# Nanobody design against a DUF2922 domain-containing protein

The target is a DUF2922 domain-containing protein from Paenibacillaceae.

Target sequence: MKLILQFAATGKEVEALEIKDSDKNTLLKKVEKISPSAGIQTIEVAITGVRNIAINVTQPNDGGFFIPLTTSYYK

Starting nanobody, numbered sequentially along the chain: QVQLQESGGGLVQAGGSLRLSCAASGSSYIPDYTDWDRQAPGKQRELVATIYSSGTTYYADSVKGRFTISRDNAKNTVYLQMNSLKPEDTAVYYCNALIQESSSLFVLYWGQGTQVTVSS

Backbone model:
């Protein structure tokens, strides 16, 4: 099963997203340098056998913000 | 630990109504968004409705005007009111919620689904 995440950045560049299996603390996908000018972005993450997803956001202290928009699933 | 539990599914005749509930336990945060999705046999999972923390809502065209998503913050529960049900609405319905648990952490939770069957 695949998770489809849509998101954007506002303000400054968001440095990274780390998408993890939160139970196992296992990295599933990393996305870097998320630019406000890129608009809405879409990623796919394989989640077979995953119960929960953590999204750790690395932002500059002075104003990059991650904006989550939607989730969907694809078999 | 946060858990989402869907309820309210069942068998209903065409033209009838059901209200689905997605109850969250283990968190007092209002999710950034809560989605209802559905999956019919042999079809891809599709987004049905979304409610954002702002109260803004979205509906798929196939359900607009018939379904209403709402939130009761005191009960930490999101509802999907489904009216004028059609056999084409037959599916397993899932809720998902994205919760910001700190300035740098978002967690996506999902339920196990509830079956809705609409007979002609």
């Amino acid at each position: 099963m695949k998770l489809i995440l849509q998101f954007a950045a506002t303000g400054k560049e968001v440095e990274a997203l780390e998408i993890k299996d939160s139970d196992k603390n296992t990295l599933l996908k990393k996305v870097e340098k998320i630019s406000p000018s890129a608009g809405i972005q879409t990623i796919e993450v394989a989640i077979t056998g995953v119960r929960n997803i953590a999204i750790n956001v690395t932002q500059p202290n002075d104003g990059g913000f991650f904006i989550p928009l939607t989730t969907s699933y694809y078999k | 630990q946060v858990q989402l539990q869907e309820s309210g599914g069942g068998l209903v005749q065409a033209g009838g109504s059901l209200r689905l509930s997605c109850a969250a336990s283990g968190s007092s945060y209002i999710p950034d968004y809560t989605d209802w999705d559905r999956q019919a046999p042999g079809k891809q999972r599709e987004l049905v409705a979304t409610i954002y923390s702002s109260g803004t809502t979205y509906y798929a065209d196939s359900v607009k005007g018939r379904f209403t998503i709402s939130r009761d913050n005191a009960k930490n529960t999101v509802y999907l009111q489904m009216n004028s049900l059609k056999p084409e609405d037959t599916a397993v319905y899932y809720c998902n919620a994205l919760i910001q648990e700190s300035s740098s952490l978002f967690v996506l939770y999902w339920g196990q689904g509830t079956q809705v069957t609409v007979s002609s």

All structures and binding outcomes here are computed predictions, not measurements.

## Variant 1

The predicted effect on affinity of D35S, N96L, L105W and L108N is strongly detrimental. In the starting binder, Asp35 in CDR1 hydrogen-bonds to the target's Thr71 backbone, and Asn96 in CDR3 to its Tyr73. Further along CDR3, Leu105 only grazes the target, while Leu108 lies against target Leu3 and Thr71 and pairs backbones with Ile53. The variant cannot be placed reliably, so no single change can be blamed. The starting design stays.

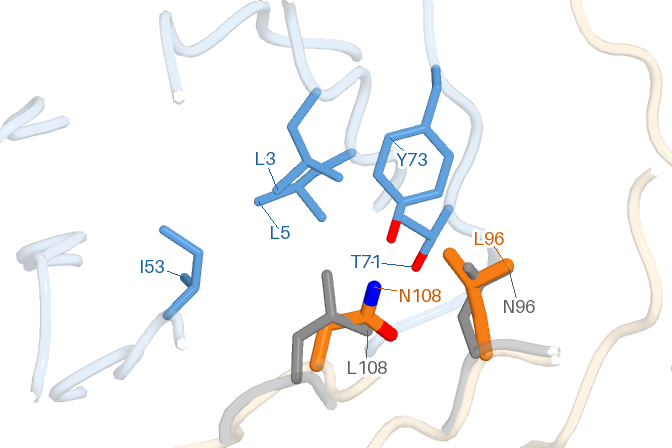
L108N and N96L laid onto the earlier pose near target Leu3, Ile53, Thr71 and Tyr73, with old side chains gray, new ones orange and target residues blue. Each close-up shows one of several predicted models, with close polar atoms joined by dashes; some don't hold up in repeat predictions, and the text doesn't count them.

## Variant 2

If S103R, S104N and V107I are made in CDR3, the binder is predicted to bind better. Arg103 keeps serine's backbone hydrogen bond to target Gln59, and its long side chain adds bonds to the backbone of Gln59, Pro60 and Gly63, plus packing against Gln59 and Asn61. Binder Asn104 retains the backbone pairing with target Val57 and now rests against it too, while position 107 remains peripheral. The wider contact plausibly explains the gain, and all three changes are carried forward.

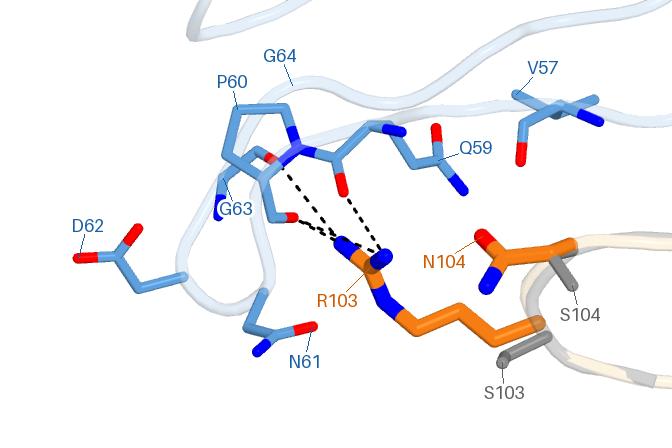
S103R and S104N beside target Val57 and residues Gln59 to Gly64.

## Variant 3

The R103Y, N104A variant is predicted to bind worse. Binder Tyr103 still covers target Gln59 and bonds to the Pro60 backbone, but loses arginine's other contacts. Binder Ala104 pairs with the target's Val57 backbone without packing against that residue. Either loss could contribute, and a new contact between binder Ile107 and target Ala54 does not appear to compensate. Variant 2 remains the best design so far.

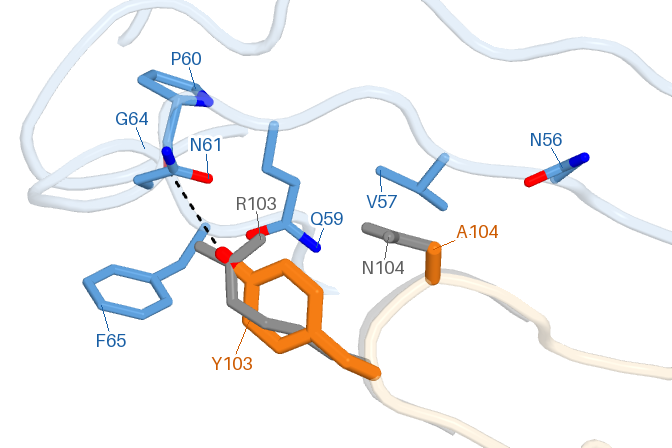
R103Y and N104A near target Val57, Gln59, Pro60 and Asn61.

## Variant 4

Grafting Y33F, L98F, R103N and L108K onto variant 2 is predicted to loosen its grip. In the binder's CDR1, Phe33 loses tyrosine's hydrogen bonds to target Thr71 and most of its packing. In CDR3, Phe98 trades target Pro68 for Ile55 and Ile67, and Asn103 keeps only its backbone bond to Gln59. Binder Lys108 still pairs with target Ile53 and bonds to Ser72, but gives up Leu3, a hydrophobic partner better suited to leucine. These losses cannot be separated, and none of the changes is kept.

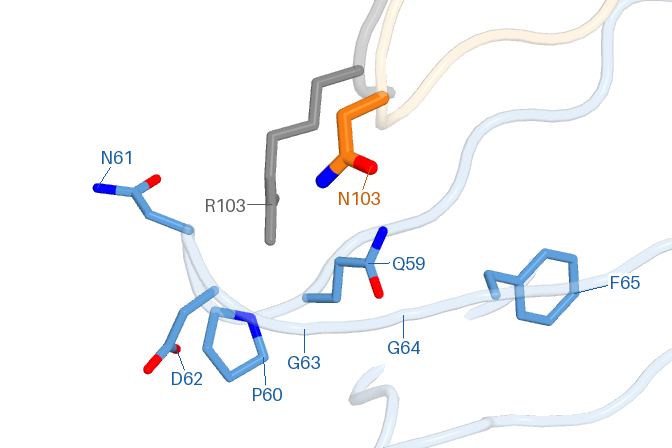
R103N beside target residues Gln59 to Phe65.

## Variant 5

The expected effect on affinity of Y29L, D32L, Y33F and T34N, all in CDR1, is beneficial. Binder positions 29 and 34 make no lasting contact before or after, and Leu32 loses aspartate's contact with target Pro68. Phe33 cannot make tyrosine's bonds to target Thr71, but here its ring settles against Ile67, Leu69 and Thr71. Binder Leu47 also reaches target Thr70, and binder Phe106 reaches Ile55. Better nonpolar packing may outweigh the lost bonds, and the set is carried forward.

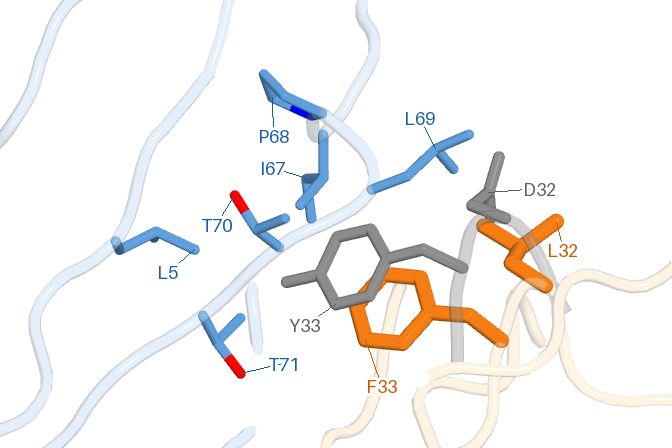
Y33F and D32L beside target residues Ile67 to Thr71.

## Variant 6

If F106P is made, the binder is predicted to bind far worse. Phe106 in CDR3 pairs its backbone with target Ile55 and sets its ring among Ile55, Val57, Phe65 and Ile67. With proline, no dependable complex emerges. Proline lacks both the aromatic ring and an amide hydrogen, so it probably disrupts packing and strand pairing together. Variant 5 stands.

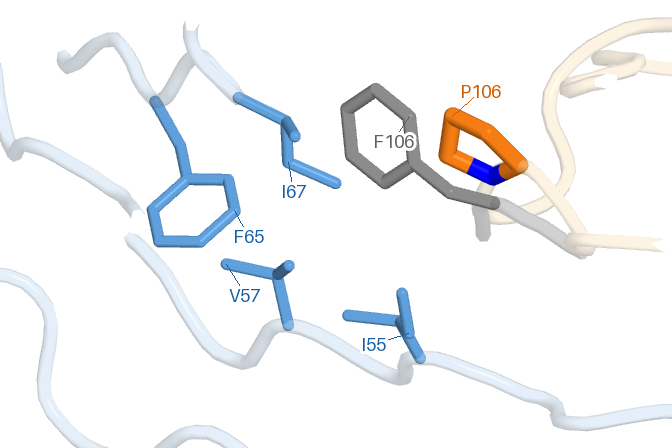
F106P laid onto the earlier pose near target Ile55, Val57, Phe65 and Ile67.

## Variant 7

The Y52E, L98Q, N104H, L105E variant is expected to bind worse. In the binder's CDR2, Glu52 still touches target Leu69 but loses tyrosine's bond to its backbone. In CDR3, Gln98 lets go of target Ile67, His104 keeps Val57 but drops a bond to Gln59, and Glu105 gains one to Asn56. Binder Phe106 also loses its packing against target Ile55. Putting polar groups beside hydrophobic target residues may be the cost, and the changes are dropped.

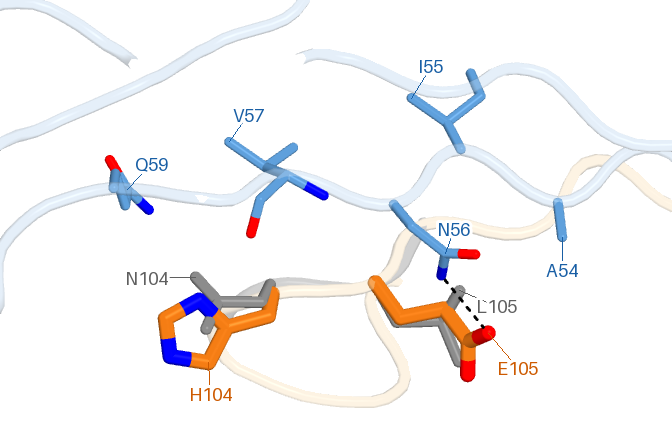
N104H and L105E beside target Ile55, Asn56, Val57 and Gln59.

## Variant 8

Introducing D35G into variant 5 improves its modelled grip. By now Asp35 in CDR1 only brushes target Thr71, and glycine makes no contact. Nearby, binder Phe33 moves from target Thr71 to Ser72 and framework Asp37 gains packing and a hydrogen bond with target Tyr74, while binder Arg45 and Leu47 lose contacts. A carboxylate with no good partner is costly near an interface, so removing it may be what helps. This becomes the best design so far.

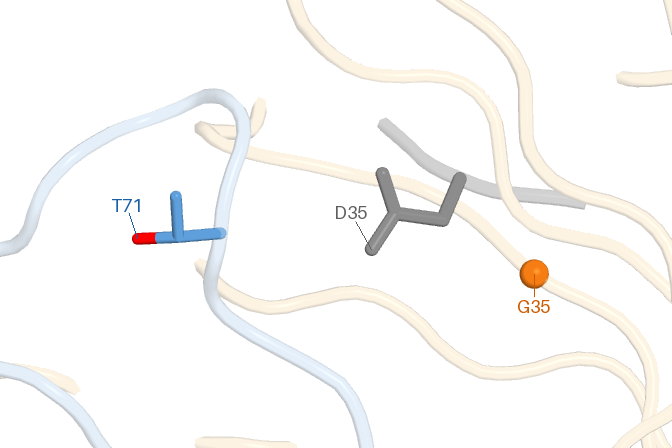
D35G next to target Thr71.

## Variant 9

No effect on affinity is expected from S54L, N96L, R103H and N104F. Binder position 54 in CDR2 stays clear of the target, and Leu96 only skims target Tyr73. Binder His103 reproduces arginine's contacts with target Gln59, Pro60 and Asn61, missing only Gly63. Binder Phe104 keeps the backbone pairing with target Val57 and leans on Gln59 instead of bonding to it. Largely preserved contacts fit the even result, and variant 8 stays.

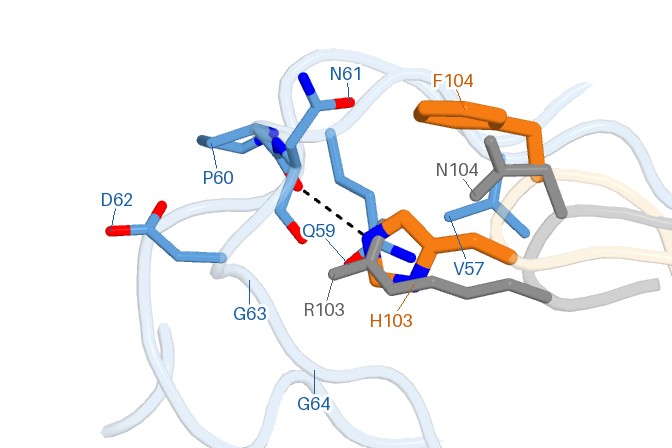
R103H and N104F beside target Val57 and residues Gln59 to Gly64.

## Variant 10

If L32Y, N96Y, F106V and Y109T are made, the binder is predicted to bind about equally well. Neither new tyrosine engages the target. Binder Val106 keeps its backbone bond and packing with target Ile55 but loses Val57, Phe65 and Ile67. Thr109 in CDR3 replaces tyrosine's packing against target Asn52 with hydrogen bonds to Asn52 and the Arg51 backbone. These gains may offset the smaller side chain at 106. The set is not adopted.

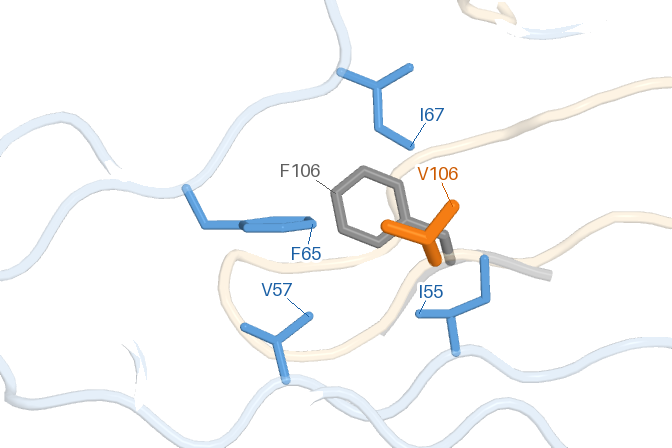
F106V among target Ile55, Val57, Phe65 and Ile67.

## Variant 11

The S53K, S102T variant is predicted to bind about equally. Ser53 in CDR2 hardly reaches target Leu69, and lysine makes no lasting contact. Position 102 in CDR3 is free of the target either way. Both seem to lie outside the working interface, although binder Asp37 loses its bond to target Tyr74. Variant 8 is retained.

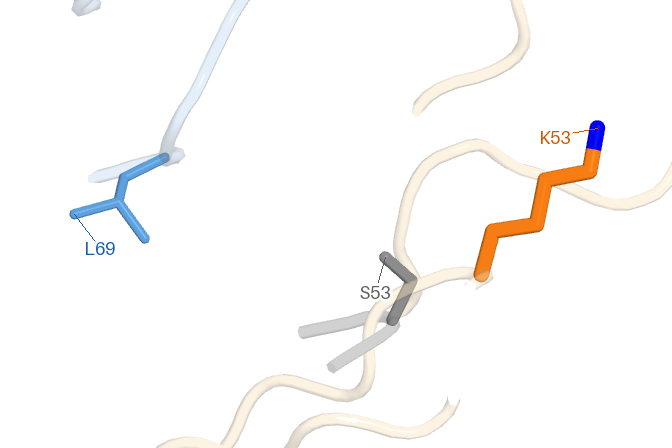
S53K near target Leu69.

## Variant 12

Grafting L32W, N96W and R103D onto variant 8 is predicted to loosen its grip sharply. Binder Trp32 and Trp96 gain contacts with target Pro68 and Thr71 respectively, but Asp103 loses all of arginine's hydrogen bonds and the pose moves. Aspartate cannot donate to backbone carbonyls and brings negative charge near target Asp62. That mismatch, the two bulky rings or both could be responsible, and none of the changes is kept.

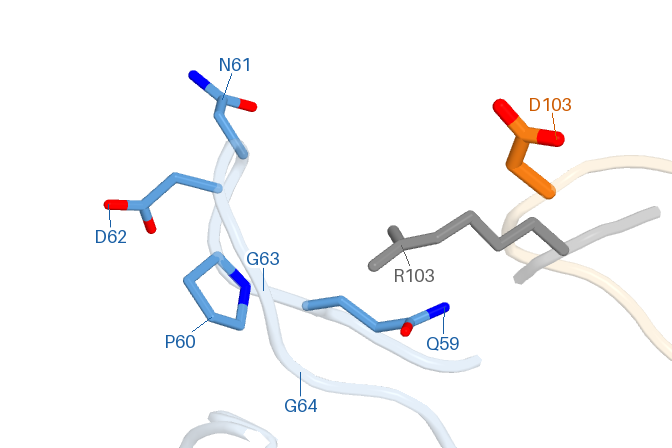
R103D beside target residues Gln59 to Gly64.

## Variant 13

The computed effect on affinity of R103N and L105I is strongly detrimental. Binder Asn103 keeps just the backbone bond to target Gln59, giving up arginine's other bonds and its packing against Gln59 and Asn61. Binder Ile105, like leucine, scarcely meets the target. The loss at 103 is the visible difference, though branching at 105 could also affect the CDR3 conformation. Variant 8 remains the best design so far.

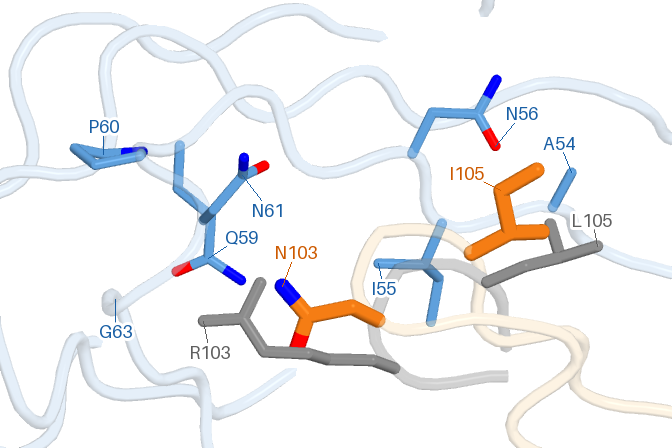
R103N and L105I near target Ile55, Asn56, Gln59 and Asn61.

## Variant 14

If R103I and Y109S are made, the binder is predicted to bind better. Binder Ile103 abandons arginine's hydrogen bonds and only grazes target Gln59 and Phe65, while Ser109 bonds to target Asn52 where tyrosine lay against it. The pose shifts: binder Gln1 now bonds to target Ser22 and Asp23 and rests on Asn52, while binder Phe33 loses target Ser72 and binder Asp37 loses Tyr74.

The smaller residue at 109 may make room for the binder's N-terminus, though neither change is tested alone. Arginine's bonds are evidently dispensable in this arrangement, so their loss may not fully explain the earlier setbacks. Both changes are carried forward.

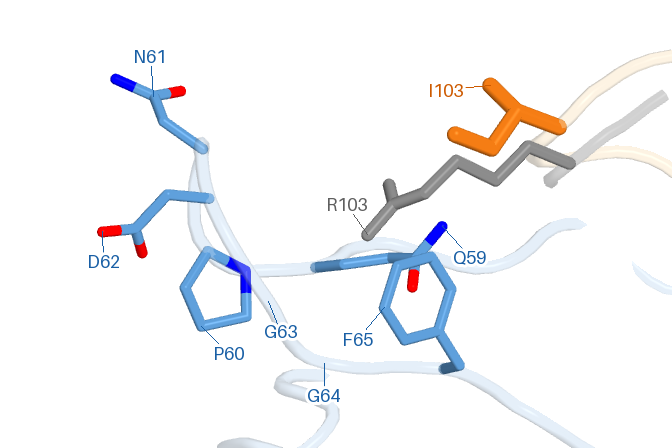
R103I beside target residues Gln59 to Phe65.

## Variant 15

The N104V variant is expected to bind about equally. Binder Val104 preserves the backbone pairing and packing with target Val57, and exchanges a hydrogen bond to Gln59 for nonpolar contact. The pairing, which every residue tried here retains, seems to matter more than side-chain polarity. Variant 14 stays.

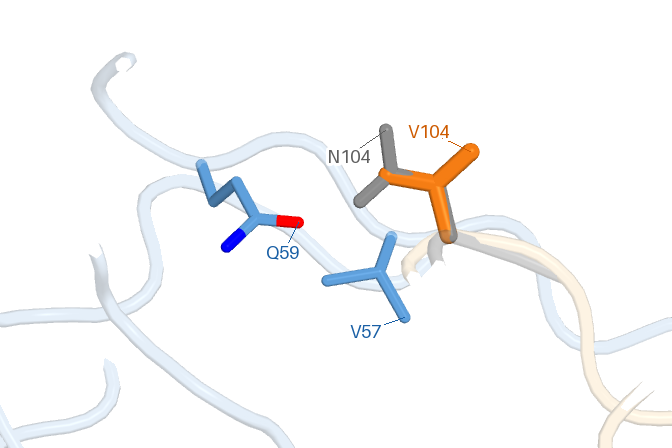
N104V beside target Val57 and Gln59.

## Variant 16

Introducing Y52W into variant 14 leaves its modelled grip essentially unchanged. The larger CDR2 ring covers target Pro68 as well as Leu69, but loses tyrosine's bond to the Leu69 backbone. Binder Leu98 and Phe106 also exchange some hydrophobic partners. Extra packing may balance the missing bond, and tyrosine is kept.

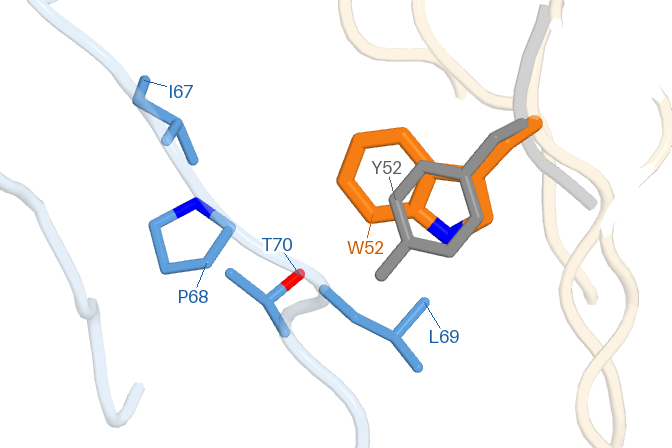
Y52W beside target residues Ile67 to Thr70.

## Variant 17

The predicted effect on affinity of F106G is strongly detrimental. Binder Gly106 retains the backbone bond to target Ile55, but all packing against Ile55, Val57, Phe66 and Pro68 disappears. Backbone pairing alone appears insufficient: glycine leaves the hydrophobic patch uncovered and probably makes CDR3 more flexible. Phe106 stays.

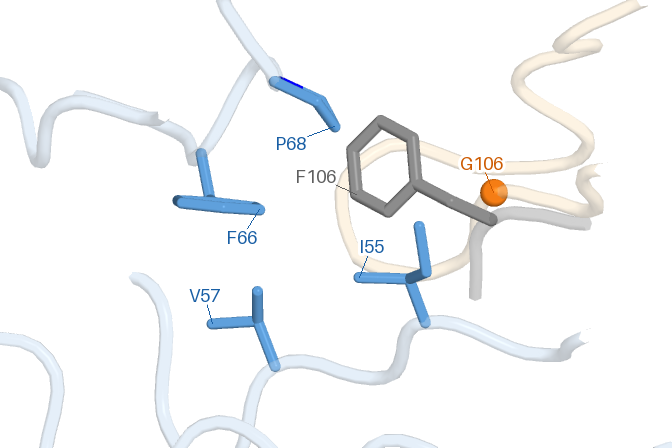
F106G near target Ile55, Val57, Phe66 and Pro68.

## Variant 18

If F33Y, N34S, I107V and S109Y are made, the binder is predicted to bind worse. Binder Tyr33 only skims target Pro68, Leu69 and Thr71, where phenylalanine sat firmly. Ser34 makes no contact, and Val107 keeps target Ala54. Binder Tyr109 trades the bond to target Asn52 for packing, and binder Gln1 loses Asn52 and Ser22, which fits the idea that a ring at 109 crowds it. Binder Tyr52 also loses its bond to target Leu69. The changes are dropped.

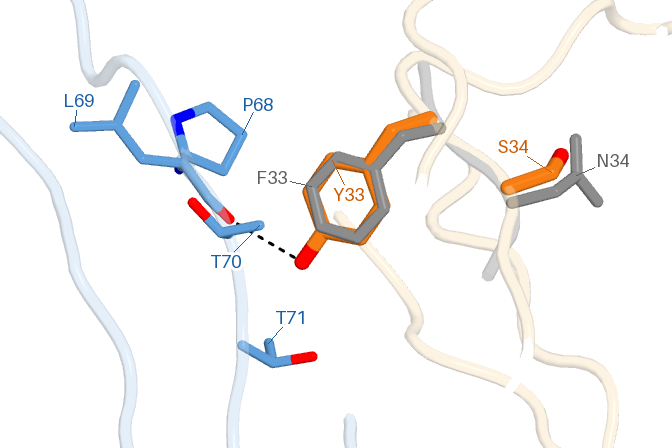
F33Y and N34S beside target residues Pro68 to Thr71.

## Variant 19

The F106L variant is predicted to bind worse. Binder Leu106 holds target Ile55 through backbone and side chain but misses Val57, Phe66 and Pro68, while binder Asp37 switches from target Tyr73 to Tyr74. Leucine seems too small to cover the patch. Valine made similar contacts without a net predicted loss, but it came with three other changes in an earlier design. Phenylalanine is retained.

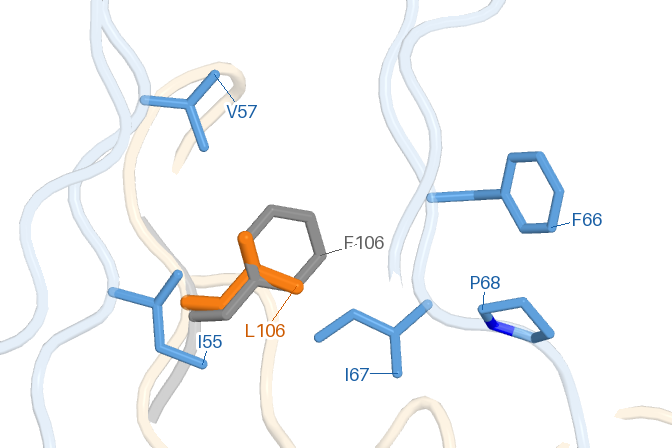
F106L near target Ile55, Val57, Phe66 and Pro68.

## The final design

The best design overall is variant 14, which has a confidently modelled interface and is predicted to bind far better than the start. It carries Y29L, D32L, Y33F, T34N, D35G, S103I, S104N, V107I and Y109S.

Final sequence: QVQLQESGGGLVQAGGSLRLSCAASGSSLIPLFNGWDRQAPGKQRELVATIYSSGTTYYADSVKGRFTISRDNAKNTVYLQMNSLKPEDTAVYYCNALIQESINLFILSWGQGTQVTVSS

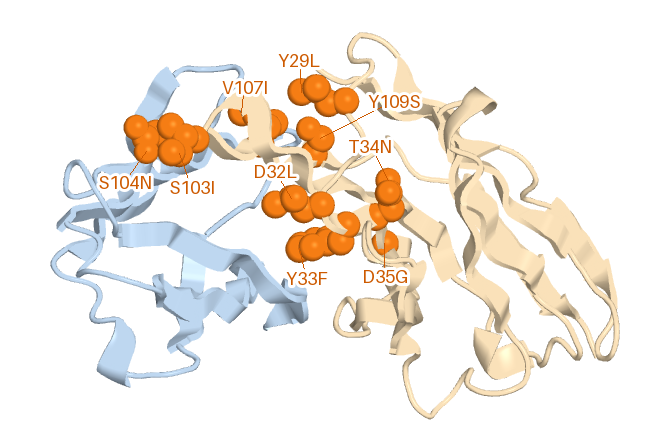
The final complex, target pale blue and binder pale orange, with side chains that differ from the start as orange spheres.

## What this target wants

The predictions favor a CDR3 that runs alongside a target strand, with binder positions 104, 106, 108 and 110 pairing backbones with target Val57, Ile55, Ile53 and Arg51. Phenylalanine at 106 has the clearest support, covering target Ile55, Val57, Phe66 and Pro68. Binder Leu108 and Trp110 add hydrophobic contact around target Leu3, while 104 accepts asparagine or valine.

Against target Pro68 to Thr71, the models favor binder Phe33, Leu98 and tyrosine or tryptophan at 52, with glycine rather than aspartate at 35. Framework Asp37, Gln44 and Arg45 surround target Tyr73. A small polar residue at binder 109 appears to suit target Asn52. Position 103 depends on context: arginine and histidine hydrogen-bond around target Gln59 to Asn61, while isoleucine is favored alongside Ser109 with little contact.

The predictions argue most directly against proline, glycine or leucine at binder 106. Asparagine, aspartate or tyrosine at 103 and polar replacements at 52, 98 or 108 also look unfavorable, though each appears only in company with other changes.